Q: A tyrosine on one of the target's helices lies against several binder residues at once. What are the two proteins?

A: The target is a virulence factor domain-containing protein from unclassified Chloroflexota, possibly just one domain of it. The binder is an 86-residue minibinder. All structures and binding outcomes here are predictions, not measurements.

Q: The target sequence is MATLSIIWWRDIPAQVVAKDGRRSSKVVLHPRFQVAIDKAANRAGRREYNAYIAEWRKTQRPCGDDLETEVRTEAERLETEYTKHHLAELIQSGGVAGGPALPPATTSEISAT

The starting binder is NKEKEKKKKKYRKKILKQAKKLKKAYEKVEKEGASDENIEELRRAYRKLSRLTADKKFDLLSEEELDEMLKIAGEAARALLIYGNQ

A model of the two together, with the target as the first chain:
């Protein structure tokens, strides 16, 4: 059975992978997603190696046999759902959907005024 | 003192050397594929870096060094989630 996985850092998506036995297809989302992850990790104080890596996770579901189409379709859906404004909210919450806004982290975010 | 600073510099170099090994192990997976051997090498490098950075040893790195290390760590973590056992 083919499966489609989304790779997340907390609640920010980064990559889509579909696998069926030895076959696979994958798409890394637009660079703004990794930028958002970096900023969220900084906001949440999760830039220590062990703390940062612990937040990577995978969700998965069954998918169709056309792995390339499956990953492309899901990547397009994610890129549409995660607008610039949605990513900004996630950054403020440290990557937790629906979470409270956290105080600004260190100097890099504060000095941008 | 000088001996404490010398030990810190030596340990920082050890962390950075291990980060380079992690990067090379990840590149091997990307170039040669996710064989069991390549994934186990990646996992070993990933776990060793985890041990080296415990107990706030990450404070020895500059912001630029930390950024590069975390980029490599994220790439490795994703590969292990995709191809790792369990």

Each mutant edits the template, meaning the best binder so far. Does Ala77→Trp raise, lower or preserve predicted binding?

A: Lowers it sharply. Ala77, on the binder's third helix, rests against target Trp56. The mutant has no reliable placement, suggesting too little room for a large ring.

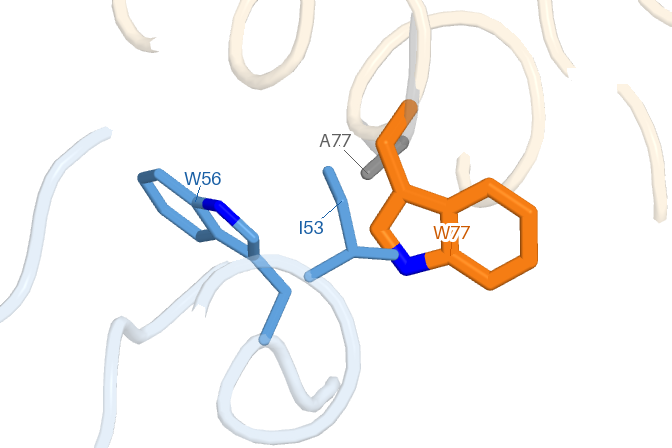
Ala77→Trp beside target Ile53 and Trp56, with the old side chain gray, the new one orange and target residues blue. Here and below, any dashes link polar atoms that lie close in one sampled model; only those that persist from model to model count as bonds in the text.

Q: Is Leu70→Trp with Arg78→Tyr a predicted gain, loss or neutral?

A: A large loss. On the third helix, Leu70 contacts target Arg47 and Tyr52, while Arg78 lies against target Ile7 and Trp56 and hydrogen-bonds to Gln15 and Gln34. No dependable complex emerges, and either ring could be responsible.

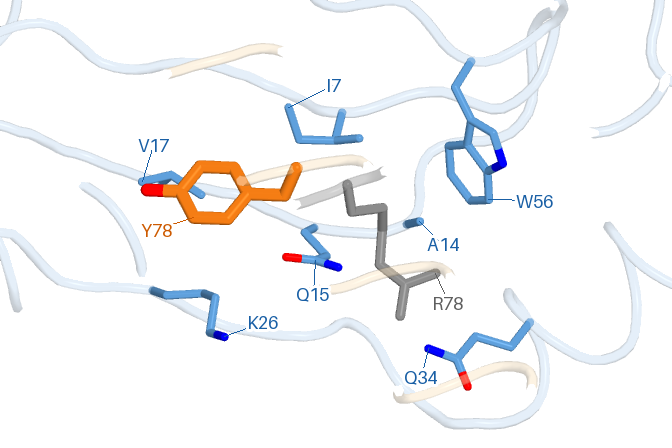
Arg78→Tyr with target Ile7, Gln15, Gln34 and Trp56.

Q: Where does Ser50→Asp stand against the template?

A: Far behind in predicted binding. Ser50, on the second helix, touches target Tyr49 and makes both a backbone and a second hydrogen bond to Asn50. Aspartate loses the backbone bond, and its charge may be costly so close to the target.

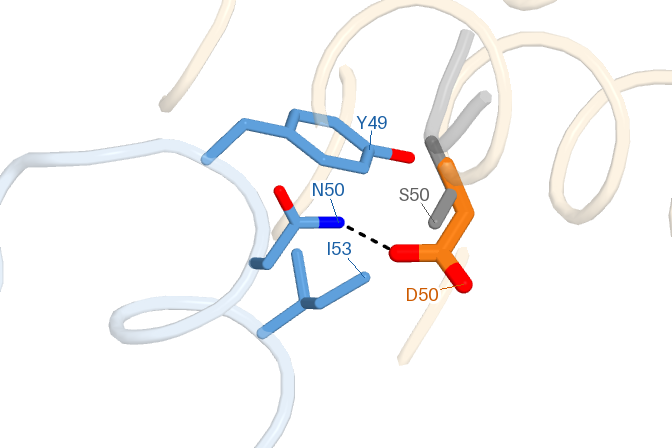
Ser50→Asp with target Tyr49, Asn50 and Ile53.

Q: What does Ala54→Thr with Ala73→Met do to predicted binding?

A: Lowers it greatly. Loop residue Ala54 grazes target Asn50, and Ala73 on the third helix sits against target Tyr49. The mutant's placement is uncertain, perhaps from crowding at either position.

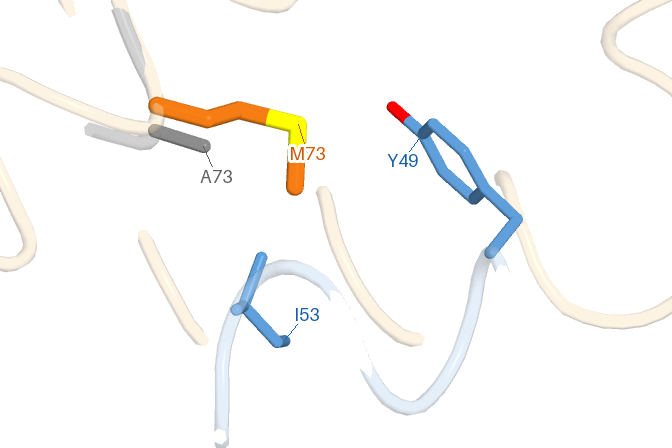
Ala73→Met with target Tyr49 and Ile53.

Q: Gain, loss or neutral for Glu63→Val?

A: A large predicted loss. Glu63, early in the third helix, forms a salt bridge with target Arg47. Valine cannot pair with that charge, which may be why no convincing complex forms.

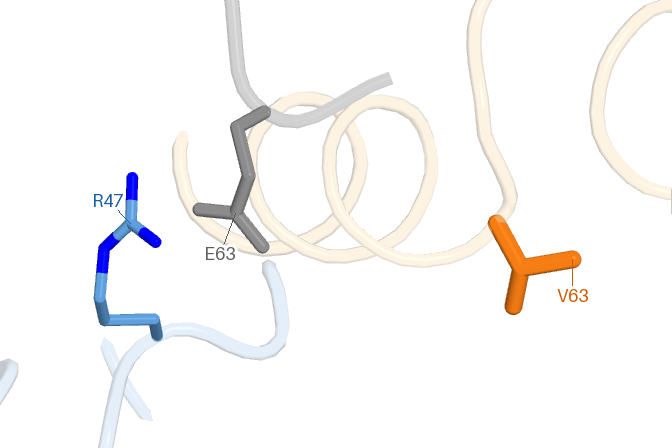
Glu63→Val laid onto the template's pose, beside target Arg47.

Q: Where does Gly74→Leu rank?

A: Far behind the template in the predictions. Gly74 on the third helix only brushes target Tyr52 and Trp56. Leucine leaves the docking unresolved, suggesting that the gap is too narrow for it.

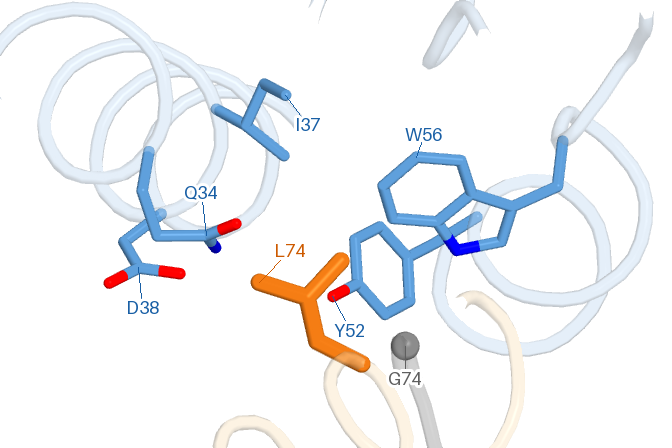
Gly74→Leu with target Gln34, Tyr52 and Trp56.

Q: Does Asp67→Gln with Leu70→Tyr raise, lower or preserve predicted binding?

A: Lowers it. Asp67's salt bridge from the third helix to target Arg47 disappears, as does Glu63's. Tyr70 reaches target Arg46, Tyr49 and Tyr52, hydrogen-bonding to Arg46's backbone, but binder Tyr46 and Ser50 lose contacts with target Tyr49. The new contacts apparently fail to compensate.

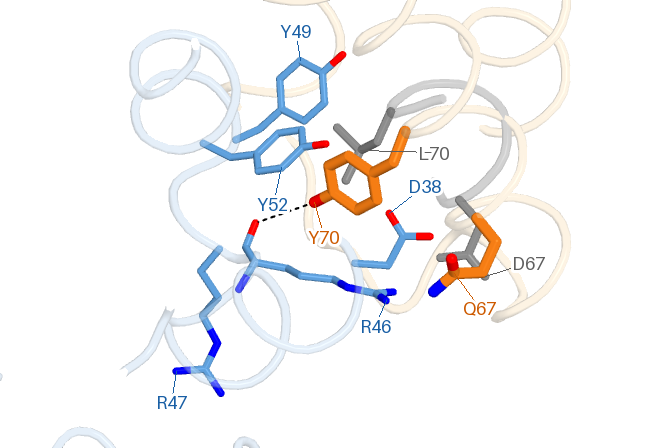
Asp67→Gln and Leu70→Tyr with target Arg46, Arg47, Tyr49 and Tyr52.

Q: How would you label Glu40→Arg with Arg78→Gln?

A: A predicted gain, and this mutant becomes the template. Position 40, on the second helix, has no lasting target contact either way. Gln78 retains target Ile7, Trp56 and the Gln15 hydrogen bond, but gives up Gln34. The contacts don't explain the gain, and neither edit can be credited alone.

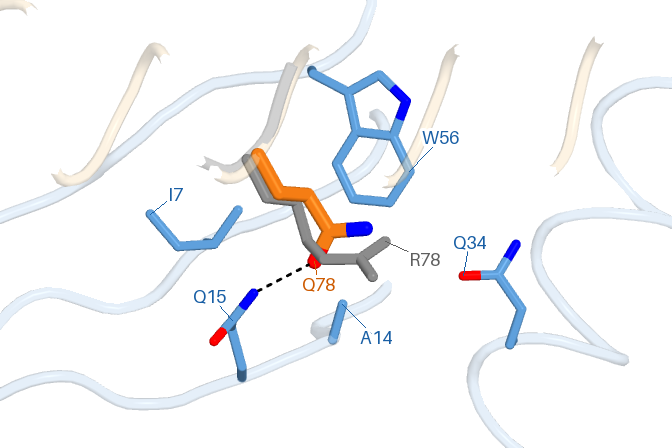
Arg78→Gln with target Ile7, Gln15, Gln34 and Trp56.

Q: Where does Ala77→Glu with Leu81→Met stand?

A: Far behind, as modelled. Leu81, late in the third helix, contacts target Ile7, Trp56 and Arg57 and makes a backbone hydrogen bond to Lys58. Methionine adds packing against target Lys58 but loses Ile7, while Glu77 puts a charge against Trp56. Either could hurt.

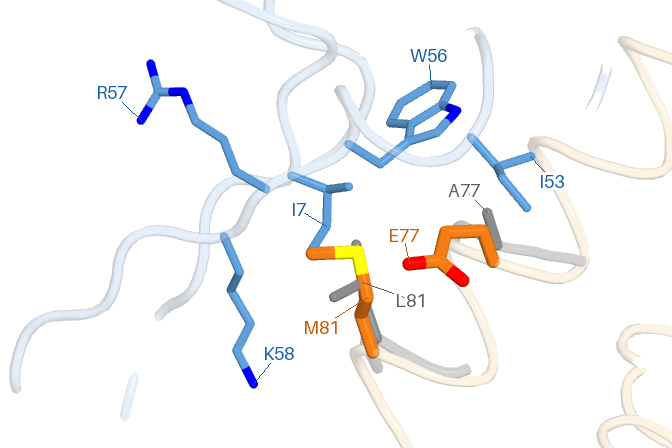
Ala77→Glu and Leu81→Met with target Ile7, Trp56, Arg57 and Lys58.

Q: What does Phe58→Gln do to predicted binding?

A: Raises it, and the edit joins the template. Phe58, in the loop between the second and third helices, leans on target Glu48. Glutamine keeps that contact and hydrogen-bonds to the backbone of target Arg47 and Tyr49. Its amide seems to suit those polar atoms better than a phenyl ring does.

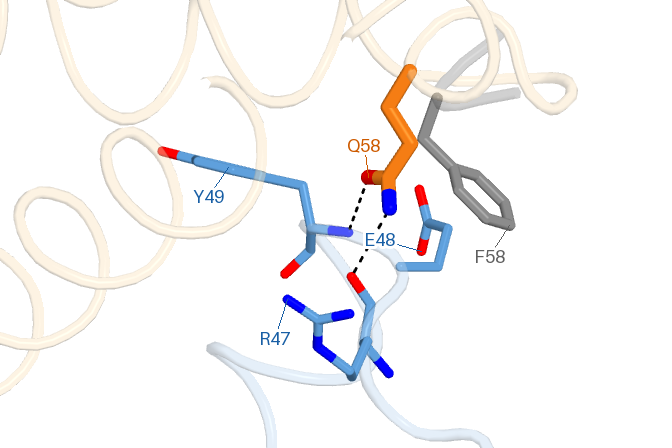
Phe58→Gln with target Arg47, Glu48 and Tyr49.

Q: Is Asp59→Glu a gain, loss or neutral?

A: Neutral in the predictions, so Asp59 stays. Neither acid makes a persistent target contact from this loop position, and the charge is unchanged.

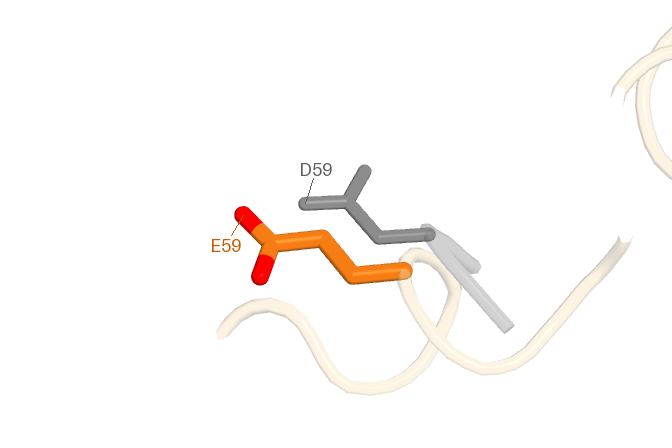
Asp59→Glu, with no target residue near enough to draw.

Q: How does Thr53→Ile compare with the template?

A: Its predicted binding is far behind. Thr53, on the second helix, sits against target Tyr49. Isoleucine also reaches target Ile53, but binder Tyr46 and Ser50 lose contacts with Tyr49, and binder Glu30 loses its salt bridge to target Lys26. The extra bulk may shift the binder.

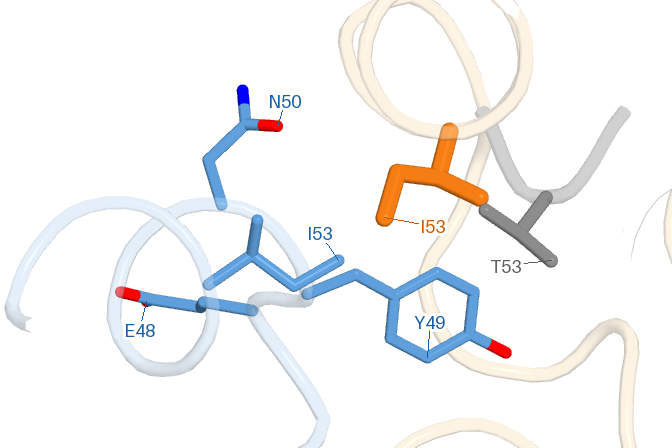
Thr53→Ile with target Tyr49, Asn50 and Ile53.

Q: Does Gly74→Ile with Leu81→Phe raise, lower or preserve predicted binding?

A: Lowers it heavily. Ile74 presses against target Tyr52 and Trp56, which glycine only brushes. Phe81 keeps target Trp56 and Arg57 but loses Ile7 and the Lys58 backbone bond. The larger side chains may hold the helix away, though their effects can't be separated.

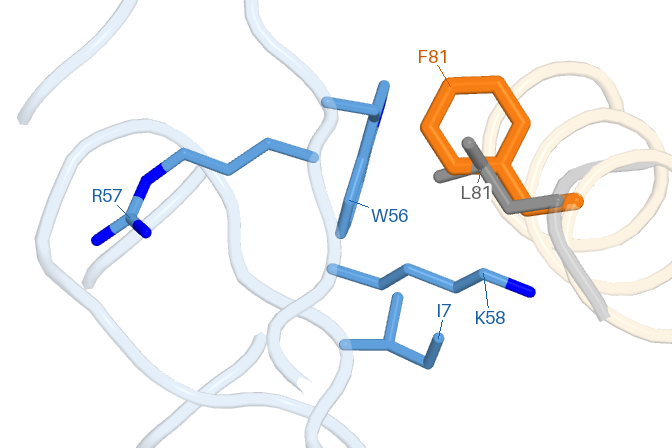
Leu81→Phe with target Ile7, Trp56, Arg57 and Lys58.

Q: Gain, loss or neutral for Ser50→Gly with Leu66→Thr?

A: A predicted gain, and both edits enter the template. Gly50 keeps only the backbone hydrogen bond to target Asn50. Position 66, on the third helix, skims target Arg47 before and after. Glycine might allow a closer approach, but the contacts alone don't explain the result.

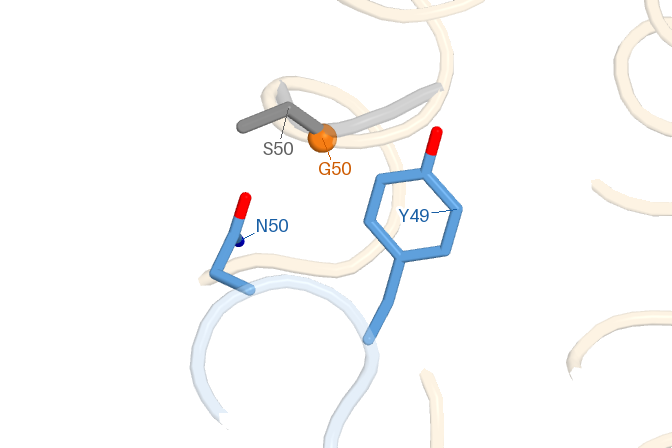
Ser50→Gly with target Tyr49 and Asn50.

Q: Where does Met69→Trp stand?

A: Far behind in computed binding. Both side chains touch target Tyr49 from the third helix, so the contacts offer no clear cause. A rigid indole may fit less well than flexible methionine.

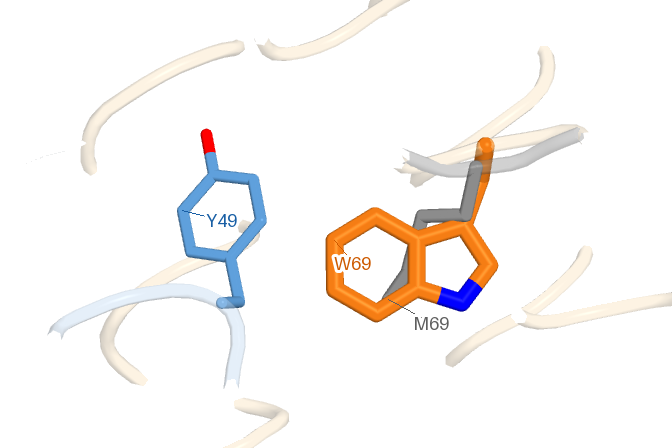
Met69→Trp beside target Tyr49.

Q: What does the reversal Thr66→Leu do to predicted binding?

A: Preserves it, so Thr66 stays. Leucine makes fuller contact with target Arg47 without evident benefit. That points to Gly50 as the likely source of the earlier gain.

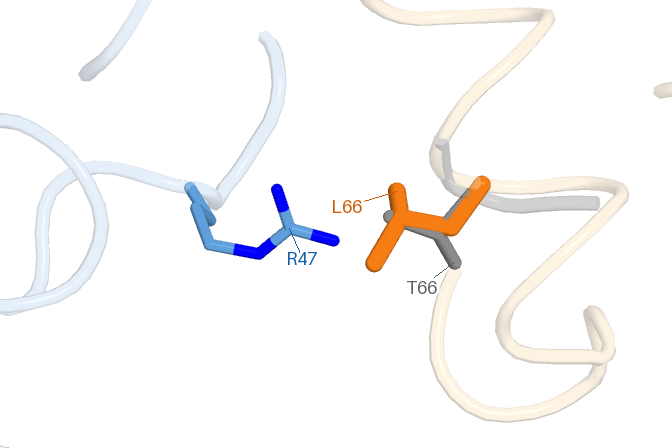
Thr66→Leu beside target Arg47.

Q: How would you label Leu49→Asp with Asp67→Glu?

A: A predicted loss. Binder Leu49, on the second helix, lies against target Tyr49, and aspartate adds a hydrogen bond there. However, Glu67 fails to keep the salt bridge to target Arg47, and binder Tyr46 and Gly50 lose their backbone bonds to the target. Binder Leu70 and Ala73 pick up target Tyr49 and Ile53 respectively, suggesting a shifted fit.

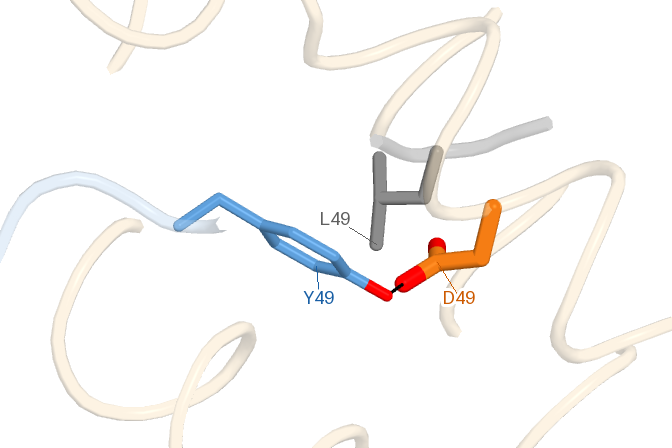
Leu49→Asp beside target Tyr49.

Q: Where does Gly74→Ile with Tyr83→Glu rank?

A: Far behind the template in predicted binding. Near the third helix's end, Glu83 turns a glancing contact with target Lys19 into a salt bridge. Ile74 meets target Gln34, Tyr52 and Trp56, and binder Leu70 gains target Tyr49. Every mutant that enlarges Gly74 fares badly, making crowding there the likelier cause.

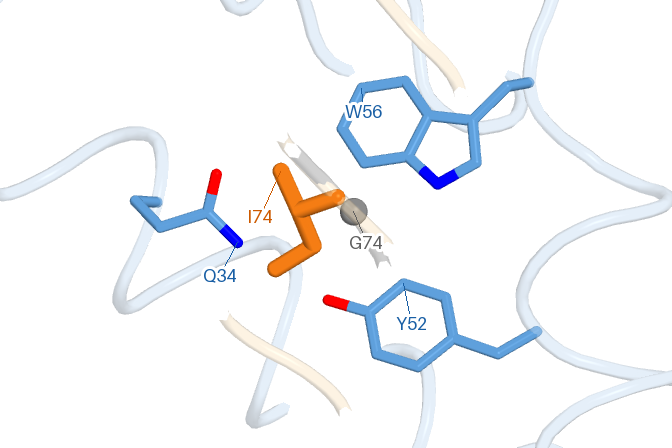
Gly74→Ile with target Gln34, Tyr52 and Trp56.

Q: Which design is best overall?

A: The one carrying Glu40→Arg, Ser50→Gly, Phe58→Gln, Leu66→Thr and Arg78→Gln. Its predicted binding is far better than the starting binder's, and its interface is modelled with confidence.

Its sequence is NKEKEKKKKKYRKKILKQAKKLKKAYEKVEKEGASDENIRELRRAYRKLGRLTADKKQDLLSEEETDEMLKIAGEAAQALLIYGNQ

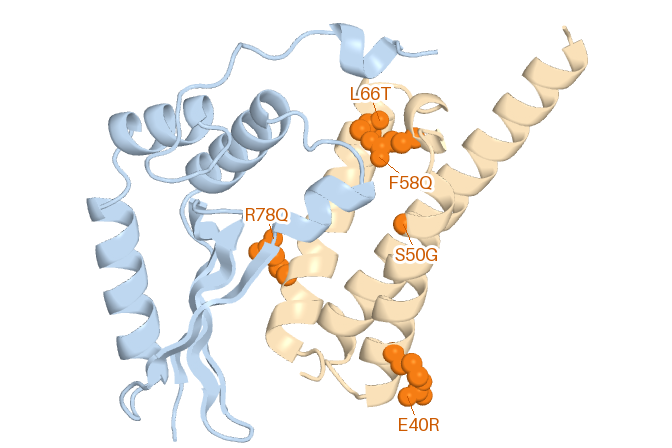
The final complex, with the target pale blue, the binder pale orange and side chains that differ from the start as orange spheres.

Q: What does this target want from a binder?

A: The predictions favor a close fit around target Tyr49, supplied by binder Leu49, Thr53, Met69 and Ala73, with backbone hydrogen bonds from binder Tyr46 to Tyr49 and from Gly50 to target Asn50. Beside target Trp56, they favor tiny residues, Gly74 and Ala77. Binder Gln78, Leu81 and Ile82 cover target Ile7 and hydrogen-bond to the neighboring strands.

At the target's Arg47 loop, they favor Asp67 for the salt bridge, Leu70 for packing and Gln58 for hydrogen bonds to the backbone. Glu63 is worth keeping, although its salt bridge is not among the final contacts. Positions 59 and 66 tolerate the modest changes tried.

The predictions disfavor extra bulk at binder positions 53, 69, 74 and 77, aspartate at 50, and losing the acidic partners of target Arg47. Added contacts tend not to help when they displace existing backbone hydrogen bonds.